Side-chain changes in a minibinder against a Chloroflexota phosphoesterase

This site on a phosphoesterase from Chloroflexota poses a mixed chemical problem. It offers a strand with backbone groups free to pair and a patch of aliphatic side chains, bordered by acidic and basic residues. A binder has to cover the nonpolar surface while replacing the hydrogen bonds that nearby polar groups would otherwise make with water.

Target sequence: MLIGLISDTHIRIPGHRVSLSTLTAEELPVEVKKAFKGVDLILHAGDIYTLPVLDDLETVAPVISAEGDDDPFESVNDPRVKPEHTIVIEGITIWLSHYGLWPENSTKKLPDVVVYGHSHRSAMETVDGTLRINPGSPTFPLYNHQIGTVGFLDIKDGKVEARIVQLEGMLNDRTTSGIPGITS

Starting minibinder, 64 residues: MLTHPAVYMEDGDVWVIGRDEDTGEAPFYVIIPASEPFNPNPSQEELEALRRRYEEEMRRRRAQ

Predicted complex (target, then binder):
Amino acid sequence: MLIGLISDTHIRIPGHRVSLSTLTAEELPVEVKKAFKGVDLILHAGDIYTLPVLDDLETVAPVISAEGDDDPFESVNDPRVKPEHTIVIEGITIWLSHYGLWPENSTKKLPDVVVYGHSHRSAMETVDGTLRINPGSPTFPLYNHQIGTVGFLDIKDGKVEARIVQLEGMLNDRTTSGIPGITS
Amino acid sequence: MLTHPAVYMEDGDVWVIGRDEDTGEAPFYVIIPASEPFNPNPSQEELEALRRRYEEEMRRRRAQ
């Protein structure tokens, strides 16, 4: 099973303020869906901002999402969205949450994988036999207008392989396209 | 028709993900509630029934 990992898409919602130090995408970049072509499942680690993003991702594959800090109240009624998910595929246990926090009072075994977000920075490390992966954000911009990152999990024969992918392309920069006399 | 390993959720729900080998650009999926029986090794006939259940749900969404 090939799984697409995405987090912190931060798709603009009506009335949301746009910071001058931060670019906010108004729609999911096509590069995300191109990269996820052929995946069987998508895990979103939260900070979706608008539920239609999940519908857009669902044109590629089924979507399961954690709830982030600023996600809409309507997410409580969406069966795809919970504060946390524990998911088992082929004997591989995955914890999906925005912060990647460990339940302190859990009697459960440690998971094989933790998928998280929040920091907007891609990361991948193994700690005590648990793979921890943050796919970063494809759309919460780095300061040079480049599209960010997504991740992948490949679960085969009870084994997990993971990678983080830098997407190709640029976020739209309206400040250069609006200057009179630039176009011929 | 291909199926993927079932996706087991902590609440007891199971996501069954399937793909049509001939046309499957996107997989279909059905959420089997914890209250329903689940067969982890569905026959092709059972997979066809799950695909029809998915198609009815998508048709219902379009009719809104």

In the starting model, the binder's first strand and the loop after it pair with the backbone of target Thr86 and Val88, while its other strands and a helix reach the neighbouring surface. All structures here are computed, and each gain or loss reflects a prediction about the interface rather than a measured affinity.

1. M9T+E10Y+D11N+Y29N changes the binder's first strand, the following loop and the third strand. Binder Met9 rests against target Ile64, His85 and Ile87, and binder Glu10 hydrogen-bonds to target Thr86 and pairs with target Lys108. Binder Asp11 pairs with target Lys82, while binder Tyr29 hydrogen-bonds to target Glu58 and touches target Pro62. The result is a large predicted loss, so the start remains the running best. The binder can no longer be placed reliably. Removing salt bridges and nonpolar contact together may be responsible, but no single mutation can be blamed.

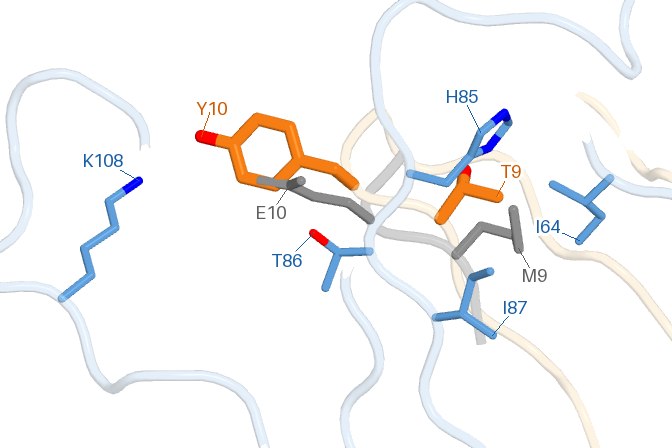
E10Y and M9T beside target Ile64, His85, Thr86, Ile87 and Lys108, with old side chains in gray, new ones in orange and target residues in blue. The close-ups each come from a single predicted structure, whose polar contacts are dashed; the text counts only contacts that most of the models share.

2. H4Q replaces a first-strand histidine that has no persistent contact with the target. The prediction is essentially unchanged, and the mutation is not kept. Glutamine finds no lasting partner either, which probably explains the indifference.

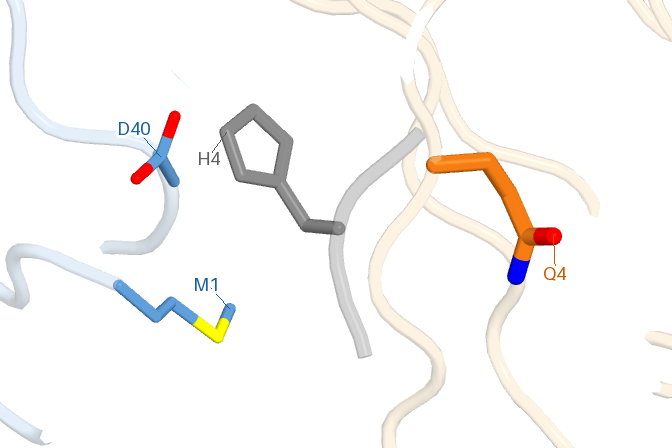
H4Q with target Met1 and Asp40.

3. V7G+M9W alters the first strand, where binder Val7 lies against target Ile87 and Ile89, and binder Met9 against target Ile64, His85 and Ile87. A large predicted loss follows, and the start stands. No dependable bound arrangement emerges. Glycine removes a branched side chain suited to strands, and tryptophan may be too bulky here, but their effects are not separated.

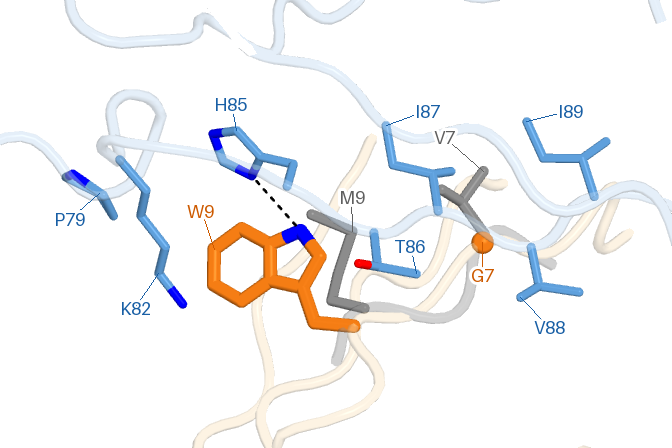
M9W and V7G with target Pro79, Lys82 and His85 through Ile89.

4. A6P changes a first-strand alanine that only grazes target Val88 and Ile89. This design brings a predicted gain and becomes the running best. Proline makes the same faint contacts, so these do not explain the result. Its ring may hold the backbone in a shape that suits the site.

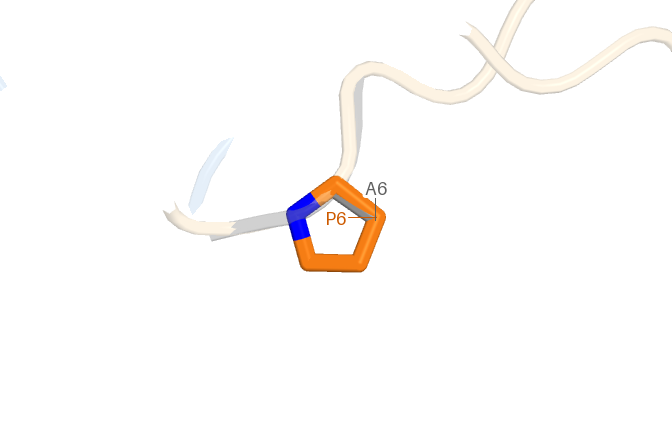
A6P, with no target residue near enough to be drawn.

5. P6F puts an aromatic ring in place of that proline, at the fringe of target Val88 and Ile89. The outcome is a predicted loss, and binder Pro6 stays. Phenylalanine also just skims the target. Binder Arg19 gains contact with target Gly38, but binder His4 loses a hydrogen bond it makes to target Asp40 in the running best, and binder Pro5 leaves target Glu90. Since alanine and phenylalanine both trail proline, backbone restraint seems more relevant than size.

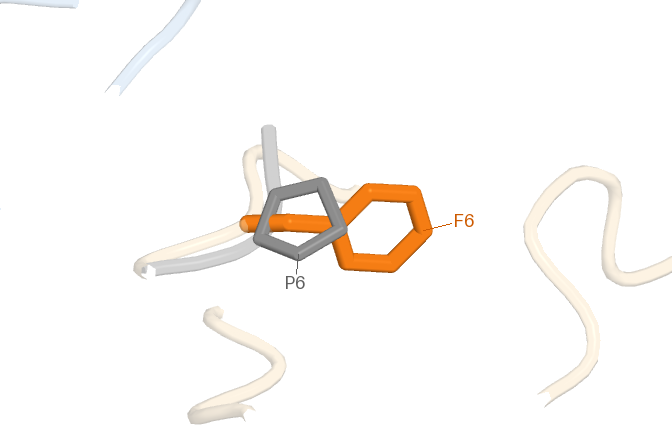
P6F, with no target residue within drawing distance.

6. P5T replaces the neighbouring first-strand proline, which leans on target Glu90. A predicted gain makes this the running best. Threonine keeps that contact and adds target Met1, although binder His4 parts from target Asp40 and binder Trp15 from target Pro62. The benefit may come from the added contact, or from a residue better suited to an extended strand.

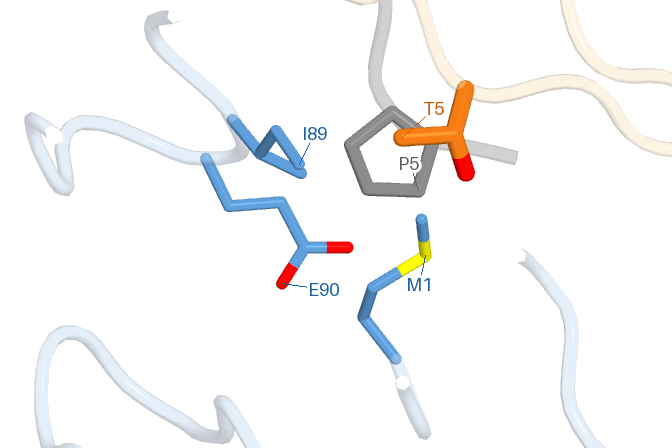
P5T with target Met1, Ile89 and Glu90.

7. T5F+M9T exchanges binder Thr5, which touches target Met1 and Glu90, and binder Met9, which touches target Ile64 and Ile87. The design comes out about level with the running best and is not adopted. Phenylalanine spreads over target Met1, Asp40 and Ile89, whereas the new threonine scarcely reaches target Thr86 and Ile87. The changes may offset each other, or neither may matter much.

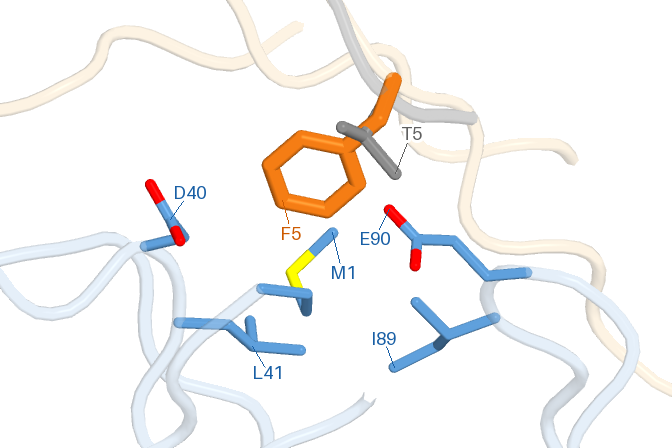
T5F with target Met1, Asp40, Leu41, Ile89 and Glu90.

8. T5G+M9L+G18M+A26P alters the same first-strand contacts, along with binder Gly18, which has no target partner, and binder Ala26, a loop residue against target Val60. The combination gives a predicted loss and is dropped. Glycine hardly meets target Met1, leucine retains only target Ile87, methionine makes no steady contact, and proline adds target Thr59. Among other shifts, binder Ile17 moves from target Leu41 to target Asp40, and binder Tyr29 loses target Glu58. A more flexible first strand could contribute, though no mutation is isolated.

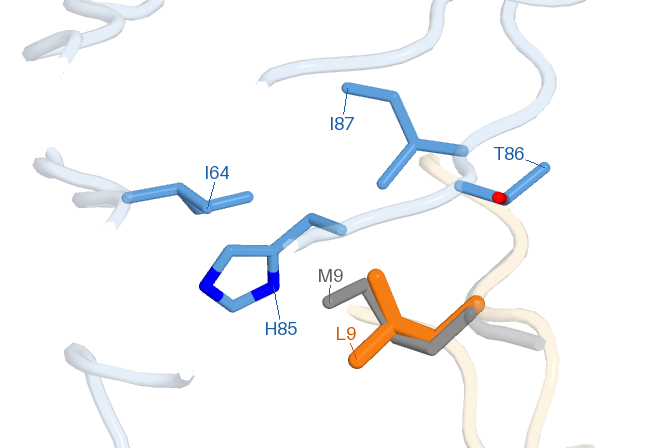
M9L with target Ile64, His85, Thr86 and Ile87.

9. R19Y replaces a second-strand arginine that hydrogen-bonds to the backbone of target Gly38 and Val39 and forms a salt bridge with target Asp40. The design shows a predicted loss, so arginine is retained. Tyrosine merely rests against target Asp40. This target loop appears to prefer a positive group that can also donate hydrogen bonds to its carbonyls.

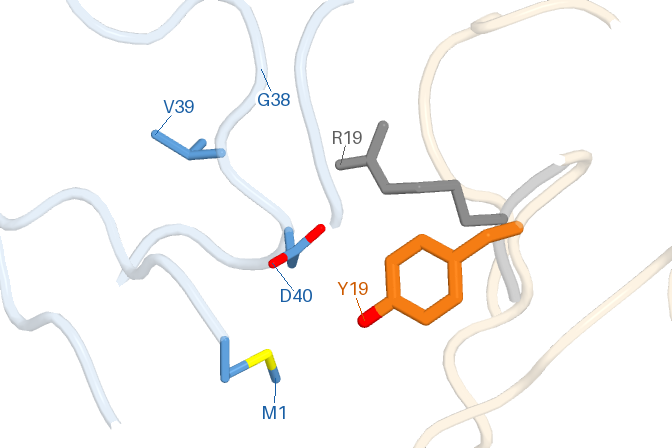
R19Y with target Met1, Gly38, Val39 and Asp40.

10. Y8V shortens a first-strand residue that both lies against target Val88 and pairs with its backbone. A predicted loss leaves the running best in place. Valine preserves the backbone hydrogen bond but gives up the packing, suggesting that the larger side chain adds something beyond strand pairing.

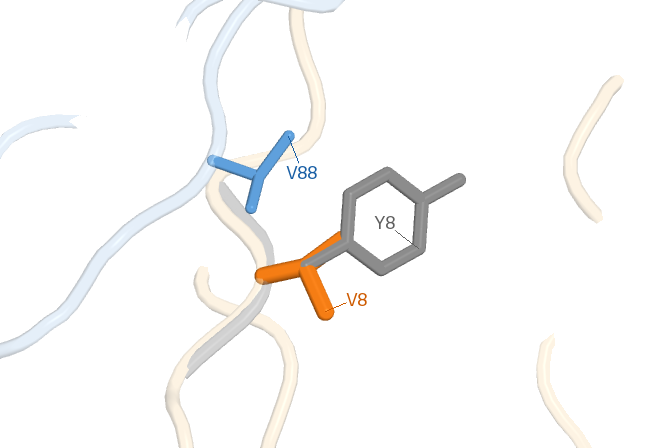
Y8V with target Val88.

11. M1G+G18M+V30A+Y54H changes the binder's amino terminus, second strand, third strand and helix, all at positions without steady target contact. Together they yield a predicted gain and are carried forward. The new residues also stay off the target. Binder Trp15 picks up target Pro79, while binder Glu10 loses a hydrogen bond to target Thr86 and binder Tyr29 loses its packing against target Glu58. These contacts do not explain the gain, which may arise within the binder's own fold.

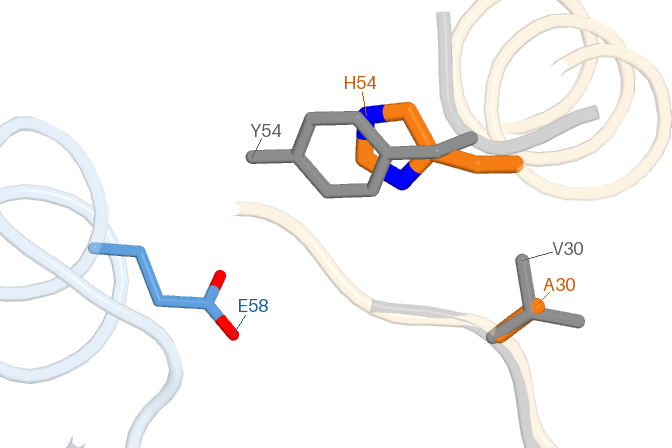
Y54H and V30A with target Glu58.

12. R19E+P27T replaces the arginine that engages target Gly38, Val39 and Asp40, and a loop proline seated against target Asp40, Ala61 and Pro62. The predicted loss is large, and neither mutation is kept. Glutamate brings negative charge close to target Asp40. Threonine touches that aspartate and hydrogen-bonds to its backbone, but loses target Ala61 and Pro62. Charge repulsion is a likely contributor, consistent with the preference for arginine in design 9, although the loop change may share the blame.

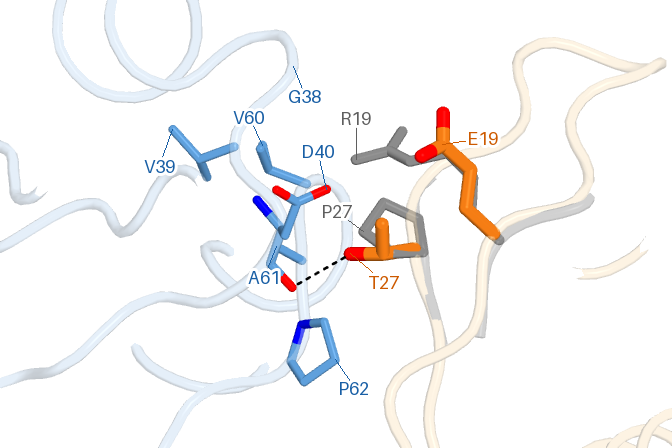
P27T and R19E with target Gly38 through Asp40 and Val60 through Pro62.

13. A26P, now made alone, changes the loop alanine that touches target Val60. There is no appreciable predicted change, and alanine stays. Proline again adds target Thr59, a contact that seems to be worth little. This suggests that the loss in design 8 stems from its other mutations.

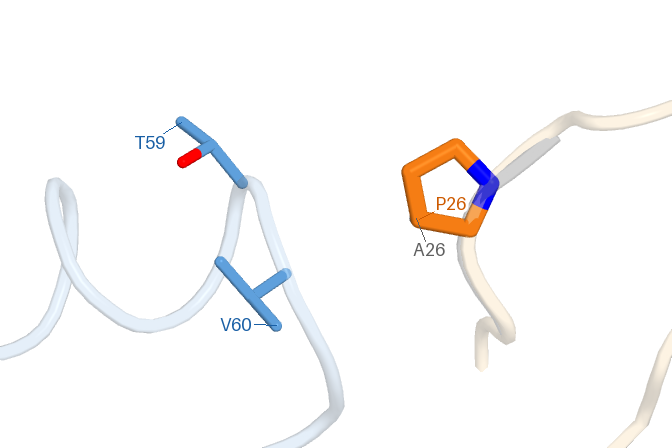
A26P with target Thr59 and Val60.

14. T5K puts a positive charge where binder Thr5 now touches only target Met1. The prediction holds roughly steady, and threonine is retained. Lysine keeps that contact and forms a salt bridge with target Asp40, which binder Ile17 also reaches, while binder Trp15 loses target Pro79. The new ion pair may barely repay the cost of ordering and desolvating a long side chain.

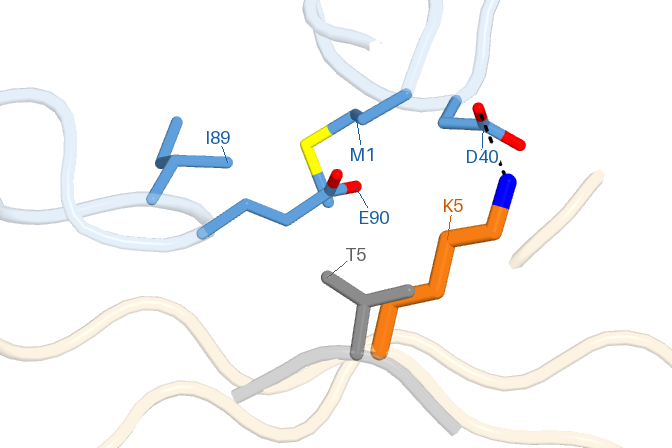
T5K with target Met1, Asp40, Ile89 and Glu90.

15. W15D substitutes aspartate for the second-strand tryptophan lying across target Ile64, Pro79 and Arg80. It produces a predicted loss and is set aside. Aspartate only brushes target Ile64 and forms no salt bridge with target Arg80. The patch probably rewards broad nonpolar coverage, which a short carboxylate cannot supply.

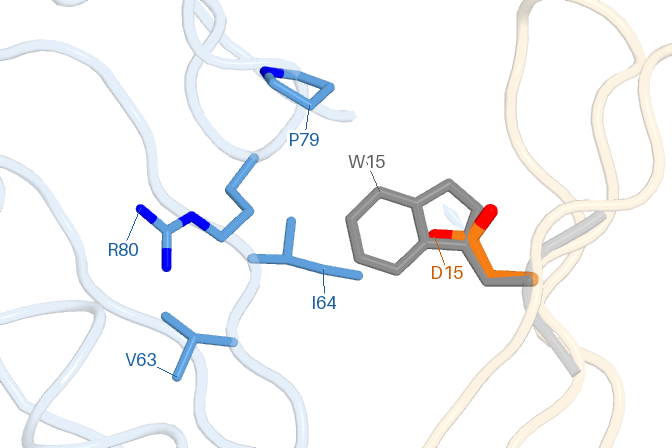
W15D with target Val63, Ile64, Pro79 and Arg80.

16. M9H+E57M changes binder Met9, against target Ile64 and Ile87, and a helix glutamate with no steady target partner. With a predicted gain, this design becomes the running best. Histidine touches only target Ile87, and the new methionine stays off the target. Binder Ile31 now meets target Pro79, while binder Tyr8 loses its packing against target Val88. A small repositioning of the sheet or a more favorable helix could be responsible, and neither mutation can be credited alone.

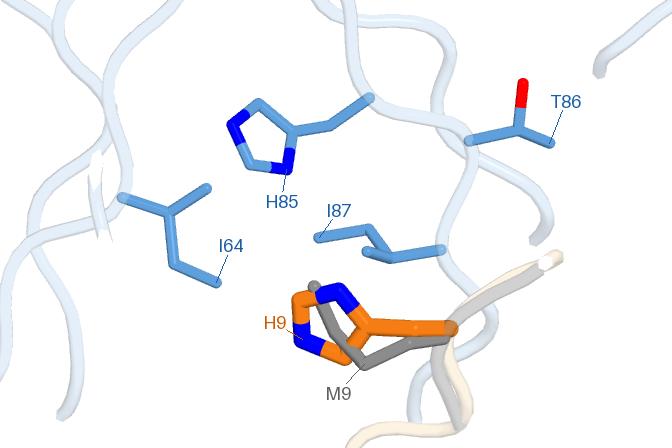
M9H with target Ile64, His85, Thr86 and Ile87.

17. P27G replaces the loop proline that sits against target Asp40, Ala61 and Pro62. The result is a predicted loss, and proline remains. Glycine makes only glancing contact with target Val60, Ala61 and Pro62, and binder Arg19 loses its hydrogen bond to target Gly38. The ring likely provides both contact surface and loop rigidity, which would also fit design 12.

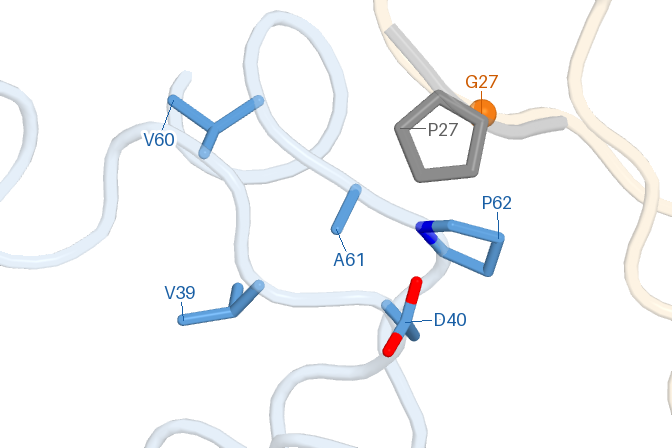
P27G with target Val39, Asp40, Val60, Ala61 and Pro62.

Design 16 is the overall best, with a large predicted gain over the start and a confidently modelled interface. It carries M1G+P5T+A6P+M9H+G18M+V30A+Y54H+E57M.

Final sequence: GLTHTPVYHEDGDVWVIMRDEDTGEAPFYAIIPASEPFNPNPSQEELEALRRRHEEMMRRRRAQ

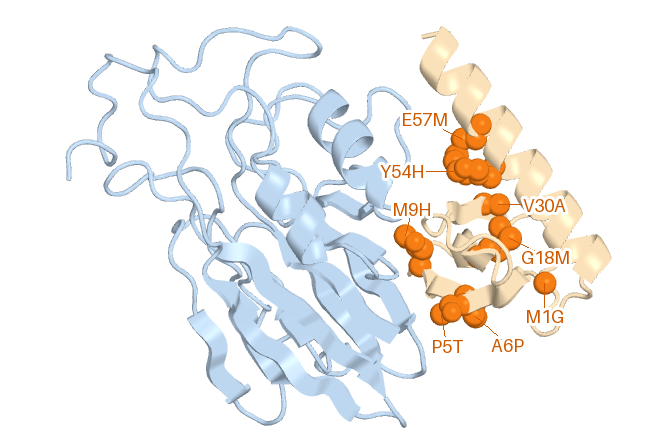
The whole final complex, with the target in pale blue, the binder in pale orange and side chains that differ from the start as orange spheres.

The predictions favor a binder that pairs with the backbone of target Thr86 and Val88 and covers the adjacent nonpolar surface. Single mutations support arginine at binder position 19 for the target loop around Asp40, a broad aromatic at 15 for target Ile64, Pro79 and Arg80, and proline at 27 beside target Ala61 and Pro62. They also favor tyrosine over valine at binder position 8, and proline at 6. Binder Val7, the acidic Glu10 and Asp11 facing target lysines, and the hydrogen-bonding Tyr29 look worth preserving, though that evidence comes only from combined mutations.

Binder position 5 is more permissive, with threonine ahead of proline and lysine about equal to threonine, and position 9 need not be methionine. Extra contacts at binder positions 5 and 26 do not by themselves bring a predicted gain. The changes to avoid in the binder are removing or reversing the charge at 19, placing a small acid at 15, and trimming contact residues to glycine, most clearly at 27.